Client: The target is an inhibitor I9 domain-containing protein from Pleurotus, possibly just one domain of it: MHVGHFIILFKPHVSLPEVKEYAKQILHQGGEITHEFDFIKGFAAALTDQSLQTLQSLRDNDIVDSIEPDQRVTTQG

The starting binder is a nanobody: QVQLQESGGGLVQPGGSLRLSCAASGSTFSPDLMGWYRQPPGKQREWVATISLLGRKFYADSVKGRFAISRDNAKNTVYLQMNDLKPEDTAVYYCNALLGNRHSWGQGTQVTVSS

Predicted structure:
Amino acid sequence: MHVGHFIILFKPHVSLPEVKEYAKQILHQGGEITHEFDFIKGFAAALTDQSLQTLQSLRDNDIVDSIEPDQRVTTQG
Amino acid sequence: QVQLQESGGGLVQPGGSLRLSCAASGSTFSPDLMGWYRQPPGKQREWVATISLLGRKFYADSVKGRFAISRDNAKNTVYLQMNDLKPEDTAVYYCNALLGNRHSWGQGTQVTVSS
């Protein structure tokens, strides 16, 4: 069950392969990647409680730069 | 769809400055990402800078320290302050916005840096 839709942006030092591995982790945790960005490191995703906690931990460890609510996508419907 | 209108391009000498503006209309929501791309003569369009809704800023290596992106969410407008301009900055500059997993593009504004 998704808790919302978010824009996730990664720190510059994180490699593109690492970003893709984190996206796979989000999928394994029941999340959904809705859009992958072409030019900056990040993606839009629908997150579960678990996948949101994972990304918050990555932000605390200087891997994720920001987790921002997706303005257009309806949250819990 | 979001409609984007760029302004502020022109001719400037090397070392000079320009400020580009891009206003977004056609939606009640502020875009999640706004940014600037450029297409130099005879080359592919390349990314320049992006700013998120909460103000996180990202720059291509070629412009870091010279360009500054900002946005005014009340006006749904993104700005690009371009300082220390070089001939290689000559390009058509395009505004881009991401809202609802869709990118919208402006028509472009010409920036020419020459003696």

Where do they meet?

Consultant: The site spans target strands carrying Ile7, Leu9, His35, Asp65 and Glu68, a hydrophobic loop with Phe37, Phe39 and Ile40, and a more polar loop from Asp70 to Thr74. The nanobody uses all three binding loops, CDR1 to CDR3, plus its framework residues Tyr37 and Trp47. Numbering is sequential along each chain and follows no antibody scheme. All structures and binding changes here are computed predictions, not laboratory measurements.

Client: In CDR3, His103 hydrogen-bonds to the target's His35. Should I expect glutamine in place of His103 to boost binding?

Consultant: No, expect essentially no change. Glutamine only grazes His35, and the binder's Asn101 loses its contact with that residue, which suggests these interactions contribute little. The parent sequence, meaning the best design so far, stays as it is.

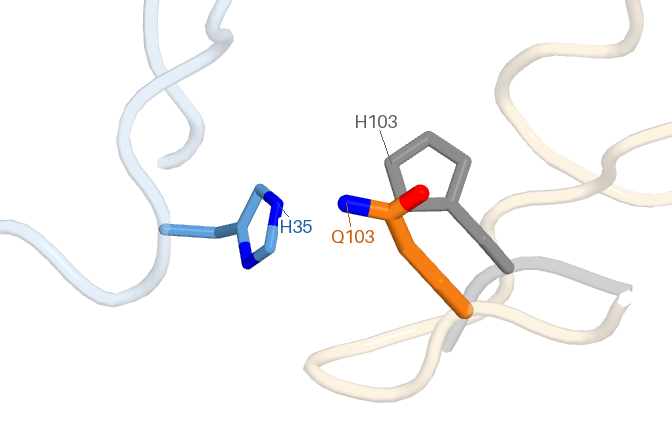
Glutamine in place of His103, with the old side chain gray, the new one orange and the target's His35 blue. These views use one predicted model apiece and draw its polar contacts as dashes; only those that persist from model to model count as bonds in the text.

Client: Leu98, also in CDR3, rests against the target's His35 and Phe37. How does tyrosine in place of Leu98 look for binding?

Consultant: Very promising: predicted binding improves greatly. Tyrosine keeps both contacts and also reaches the target's Ile7, although the binder's Asn101 leaves His35. The larger aromatic ring probably fills this mostly hydrophobic patch better. This mutant becomes the parent sequence.

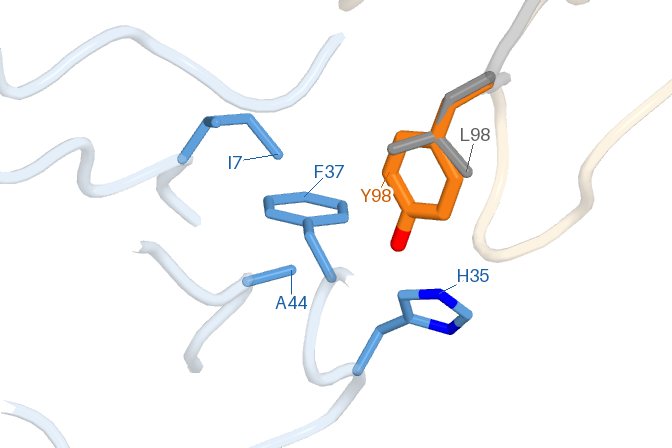
Tyrosine in place of Leu98, beside the target's Ile7, His35, Phe37 and Ala44.

Client: Ser52 in CDR2 hydrogen-bonds to the target's Glu68. What would you expect from lysine in place of Ser52?

Consultant: Expect much weaker binding. The mutant has no reliable predicted position on the target, so there are no contacts to interpret. A positive charge might seem to suit glutamate, but lysine may be too long for the space serine occupies.

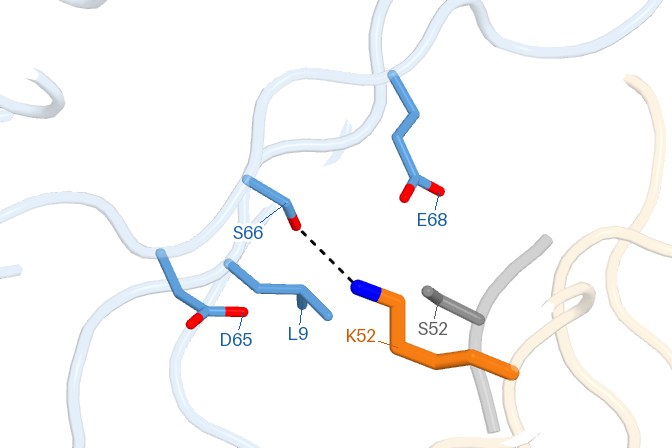
Lysine in place of Ser52, with the target's Leu9, Asp65, Ser66 and Glu68.

Client: Could arginine in place of Ser52, at that same hydrogen bond, weaken the interaction?

Consultant: Yes, it is predicted to weaken it severely. Again no trustworthy arrangement emerges. Arginine often pairs well with a carboxylate, but it needs room, which this position seems to lack.

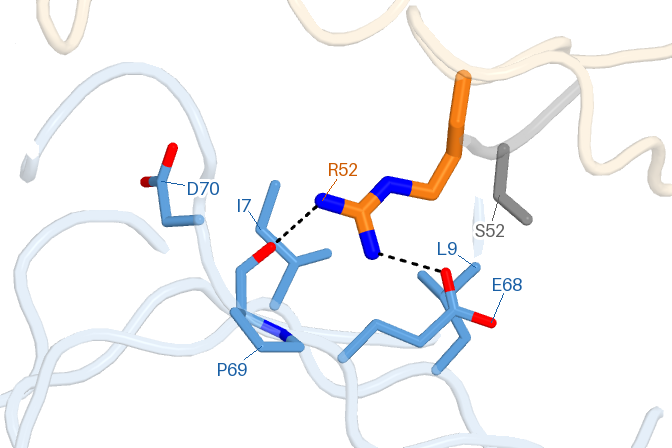
Arginine in place of Ser52, with the target's Ile7, Leu9, Glu68, Pro69 and Asp70.

Client: Is glutamate in place of Ser52, still facing the target's Glu68, a gain-of-affinity mutation?

Consultant: No, predicted affinity falls sharply, and the binder cannot be placed with confidence. Repulsion from Glu68 may contribute, but since both charges fare badly, the simpler inference is that the site needs a small hydrogen-bonding group.

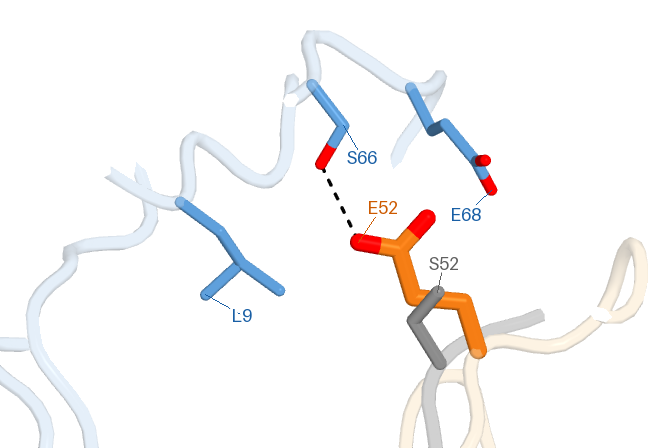
Glutamate in place of Ser52, with the target's Leu9, Ser66 and Glu68.

Client: Phe58 in CDR2 lies against the target's Leu9 and Ile40. Should I expect leucine in place of Phe58 to boost binding?

Consultant: No, expect a large decline. Leucine touches the target's Leu9 and Pro12 but misses Ile40. The binder's Leu33 also trades Ile40 for the target's Ile7, and the binder's Leu53 loses its backbone hydrogen bond to the target's Glu68. The ring may both cover the hydrophobic surface and position CDR2.

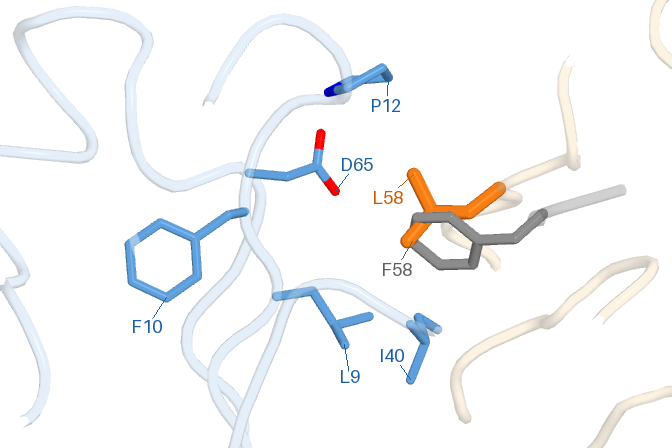
Leucine in place of Phe58, near the target's Leu9, Pro12 and Ile40.

Client: Asp32 in CDR1 touches the target's Ile7, Gln71 and similarly charged Asp70, and hydrogen-bonds to the Gln71 backbone. How does leucine in place of Asp32 look?

Consultant: Poor; predicted binding deteriorates greatly. Leucine still meets Ile7 and Asp70 but loses Gln71, hydrogen bond included. Removing the like charge apparently cannot make up for putting a bulkier, nonpolar group against a polar loop.

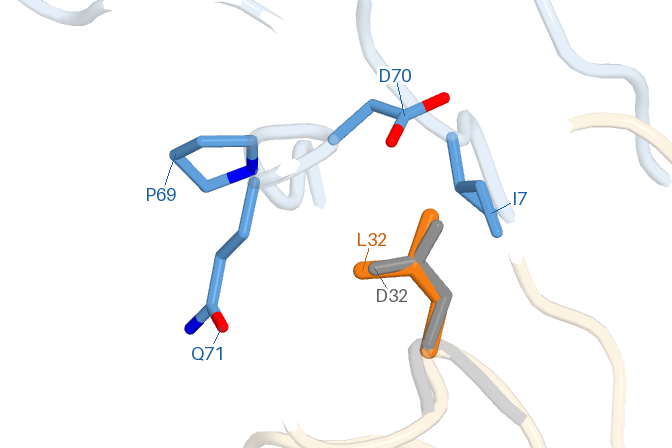
Leucine in place of Asp32, beside the target's Ile7, Pro69, Asp70 and Gln71.

Client: Leu54 in CDR2 leans on the target's Glu68 and bonds to it through its own backbone. What would you expect from lysine in place of Leu54?

Consultant: Expect weaker binding. Both interactions survive, but no salt bridge forms. The binder's Ser30 and Asp32 gain hydrogen bonds to the target's Gln71, while its Leu33 loses the target's Ile40. These contacts do not clearly explain the decline.

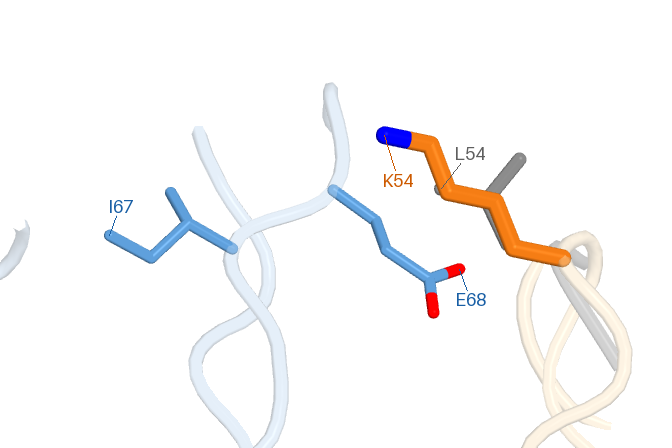
Lysine in place of Leu54, beside the target's Ile67 and Glu68.

Client: Arg56 in CDR2 lies against the target's Asp65 and forms a salt bridge with it. Could histidine in place of Arg56 weaken the interaction?

Consultant: Yes, weakening is predicted. Histidine touches the target's Ser66 instead, and the salt bridge disappears. Being shorter and mostly neutral, it probably cannot replace that charge pair, and new hydrogen bonds from CDR1 to the target's Gln71 do not compensate.

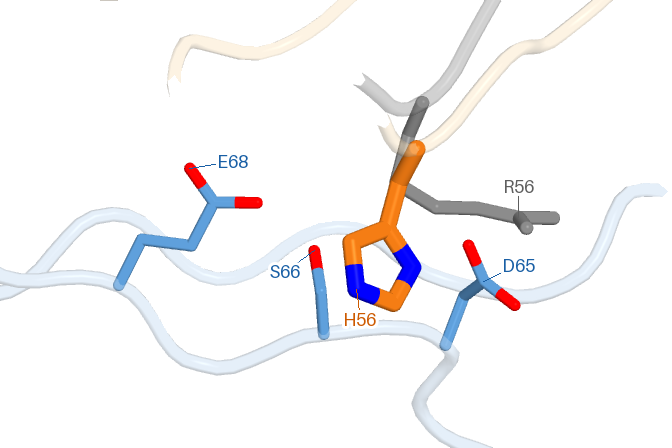
Histidine in place of Arg56, near the target's Asp65, Ser66 and Glu68.

Client: Is isoleucine in place of Leu54, which has that packing and backbone bond with the target's Glu68, a gain-of-affinity mutation?

Consultant: No, it reduces predicted affinity. The packing remains, but the hydrogen bond goes, as does the contact between the binder's Leu33 and the target's Ile40. Branching closer to the backbone may disturb the loop, so hydrophobicity alone seems insufficient.

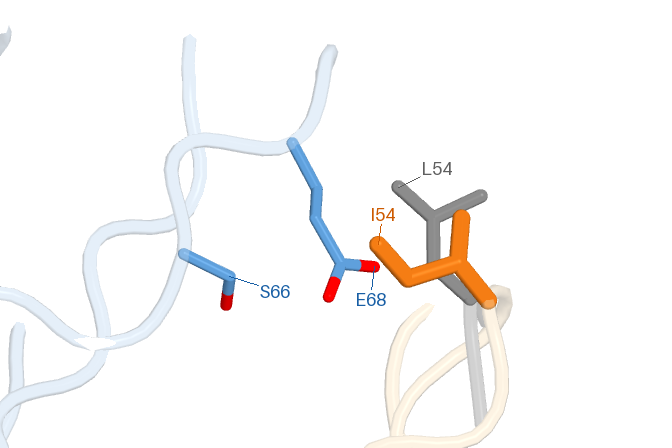
Isoleucine in place of Leu54, beside the target's Ser66 and Glu68.

Client: Tyr98 in the parent sequence covers the target's Ile7, His35 and Phe37. Should I expect threonine in place of Tyr98 to boost binding?

Consultant: No, expect a steep decline, with no dependable model of the complex. Threonine is probably too small and polar to span the patch, which fits tyrosine's advantage over leucine.

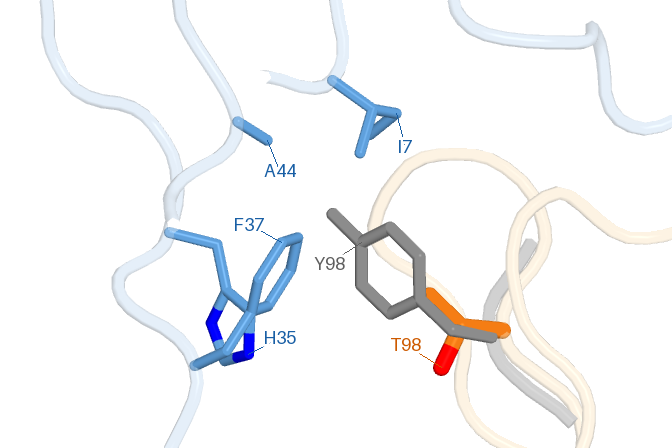
Threonine in place of Tyr98, with the target's Ile7, His35, Phe37 and Ala44.

Client: Back at the CDR2 contact with the target's Glu68, how does asparagine in place of Leu54 look?

Consultant: Poor; modelled binding deteriorates. Asparagine touches Glu68 without the backbone hydrogen bond. As with lysine here, CDR1 gains bonds to the target's Gln71 while the binder's Leu33 loses the target's Ile40. Leucine's particular shape may help seat the binder.

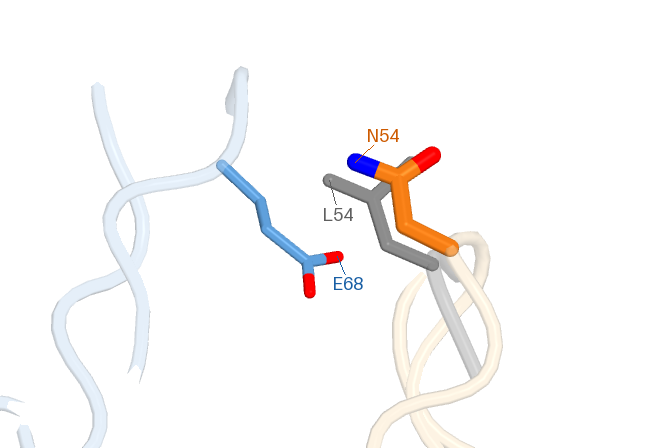
Asparagine in place of Leu54, beside the target's Glu68.

Client: Ser27 in CDR1 makes no lasting contact with the target. What would you expect from asparagine in place of Ser27?

Consultant: Expect roughly unchanged binding. Asparagine finds no consistent partner either, presumably because the position lies outside the interface. The mutation is not carried forward.

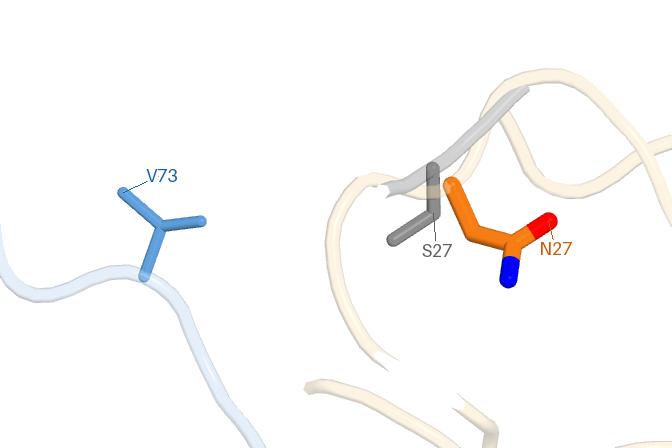
Asparagine in place of Ser27, shown with the target's Val73.

Client: Could glutamate in place of Arg56, the salt-bridge partner of the target's Asp65, weaken the interaction?

Consultant: Yes, the prediction is weaker binding. Glutamate still touches Asp65, but now two negative charges sit together. Since histidine also does worse, loss of the salt bridge is the likely common cause.

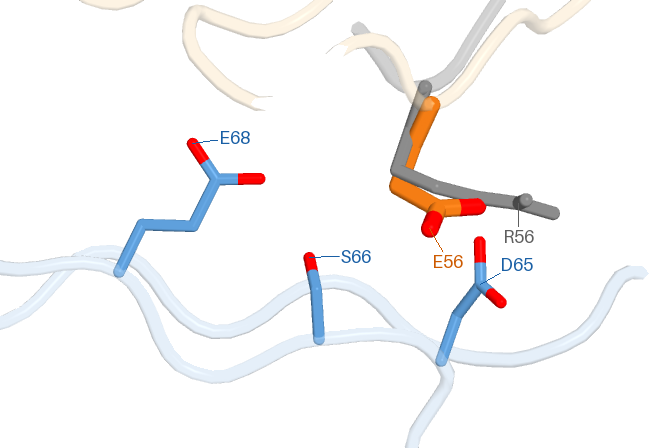
Glutamate in place of Arg56, near the target's Asp65, Ser66 and Glu68.

Client: Is methionine in place of Asp32, which touches the target's Ile7, Asp70 and Gln71 and bonds to the Gln71 backbone, a gain-of-affinity mutation?

Consultant: No, computed affinity drops. Methionine touches all three but lacks the hydrogen bond, and the binder's Leu53 loses its hold on the target's Glu68 and Gln71. Staying in contact with Gln71 may be why methionine costs less than leucine here.

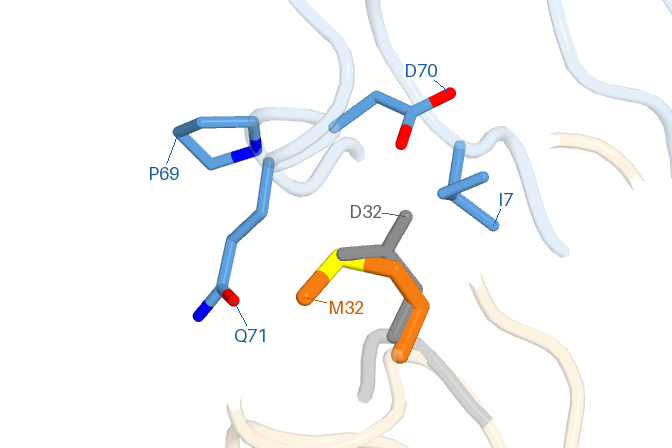
Methionine in place of Asp32, beside the target's Ile7, Pro69, Asp70 and Gln71.

Client: Given those same contacts, should I expect serine in place of Asp32 to boost binding?

Consultant: Yes, a boost is predicted. Serine keeps the contact with the target's Ile7 and the bond to the Gln71 backbone, and adds a hydrogen bond to Asp70. The binder's Asn101 also gains one to the target's Arg72. The small, neutral hydroxyl probably turns a repulsive neighbor into a partner without crowding it. This mutant, which retains Tyr98, becomes the parent sequence.

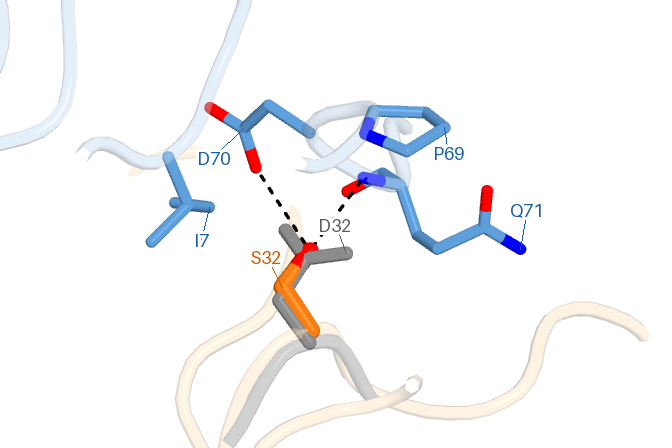
Serine in place of Asp32, beside the target's Ile7, Pro69, Asp70 and Gln71.

Client: With that serine bonded to the target's Asp70 and Gln71, how does lysine in place of Ser32 look?

Consultant: Very poor; predicted binding deteriorates sharply. Lysine touches the target's Ile7 and Asp70 and keeps the Gln71 bond, but forms neither a hydrogen bond nor a salt bridge with Asp70. CDR1 gains contacts along the target's Val73 to Thr75, while the binder's Leu53 and Leu99 lose Gln71, and Leu53 loses its bond to the target's Glu68. The long side chain may push the binder out of position.

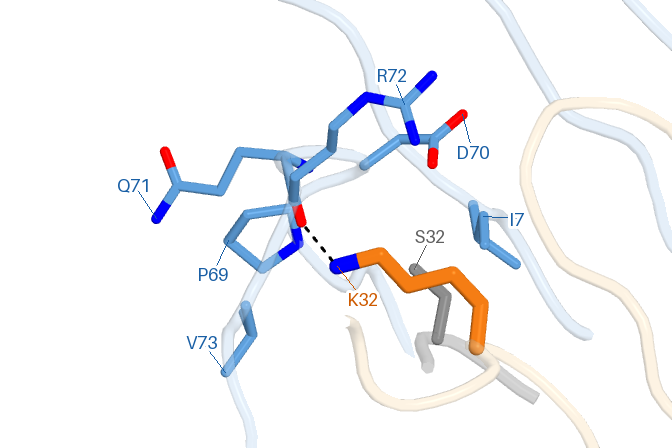
Lysine in place of Ser32, with the target's Ile7 and Pro69 through Val73.

Client: Leu33 in CDR1 sits against the target's Phe37 and Ile40. What would you expect from methionine in place of Leu33?

Consultant: Expect stronger binding. Methionine keeps only Phe37, and the binder's Trp47 also loses Ile40, while its Phe29 picks up the target's Gln71. The contacts do not readily explain the gain, though a flexible, unbranched side chain may let CDR1 settle better. The mutation joins the parent sequence.

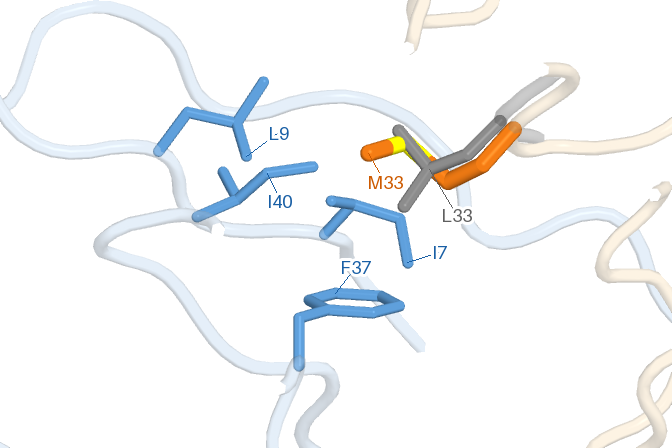
Methionine in place of Leu33, near the target's Ile7, Leu9, Phe37 and Ile40.

Client: Leu54 in the binder still has its packing and backbone bond with the target's Glu68. Could proline in place of Leu54 weaken the interaction?

Consultant: Yes, a large loss is predicted. Proline touches Glu68, but the backbone bonds from binder positions 53 and 54 both vanish. The binder's Phe29 and Arg56 also lose the target's Gln71 and Leu9, respectively. Proline has no backbone NH to donate and restricts loop shape, which probably dismantles the grip on Glu68. The parent sequence stands.

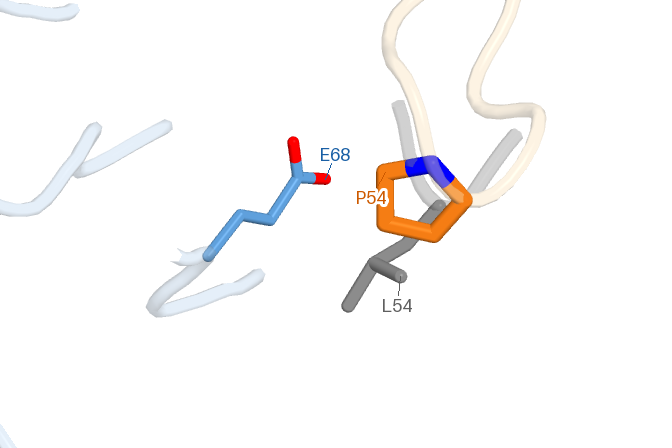
Proline in place of Leu54, beside the target's Glu68.

Client: Which design comes out best overall?

Consultant: The one with serine in place of Asp32, methionine in place of Leu33 and tyrosine in place of Leu98. It is predicted to bind far better than the starting nanobody, with a confidently modelled interface: QVQLQESGGGLVQPGGSLRLSCAASGSTFSPSMMGWYRQPPGKQREWVATISLLGRKFYADSVKGRFAISRDNAKNTVYLQMNDLKPEDTAVYYCNAYLGNRHSWGQGTQVTVSS

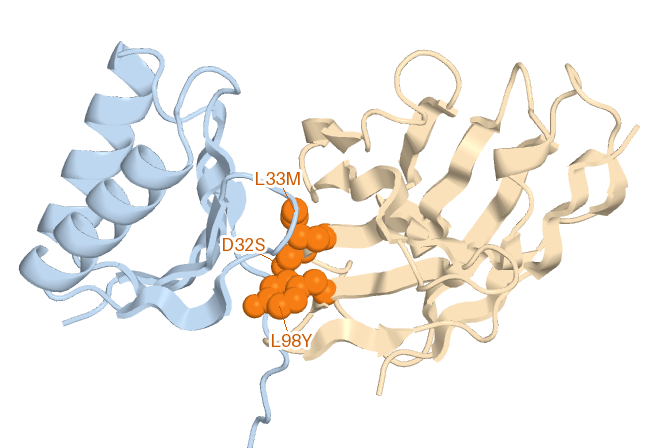
The whole final complex, with the target pale blue, the binder pale orange and the binder's Ser32, Met33 and Tyr98 side chains as orange spheres.

Client: So what does this target want from a binder?

Consultant: The predictions favor aromatic cover for its hydrophobic surface: binder Tyr98 over the target's Ile7, His35 and Phe37, and binder Phe58 over its Leu9 and Ile40. Methionine is preferred to leucine at binder position 33. The framework's Tyr37 and Trp47 meet the target's Phe39, though no mutant probes their importance.

The target's acidic residues each appear to need a different partner. Asp65 pairs with the binder's Arg56, Asp70 suits the small hydroxyl of the binder's Ser32, and Glu68 is held by the binder's Ser52 and the backbone of its Leu53 and Leu54.

In the binder, the predictions argue against long or charged side chains at 32 and 52, smaller nonaromatic ones at 58 and 98, losing the positive charge at 56, and replacing Leu54, especially with proline. A nearby acid on the target is not reason enough to add a positive charge: lysine lowers predicted binding at 32, 52 and 54, where fit and hydrogen-bond geometry seem to matter more.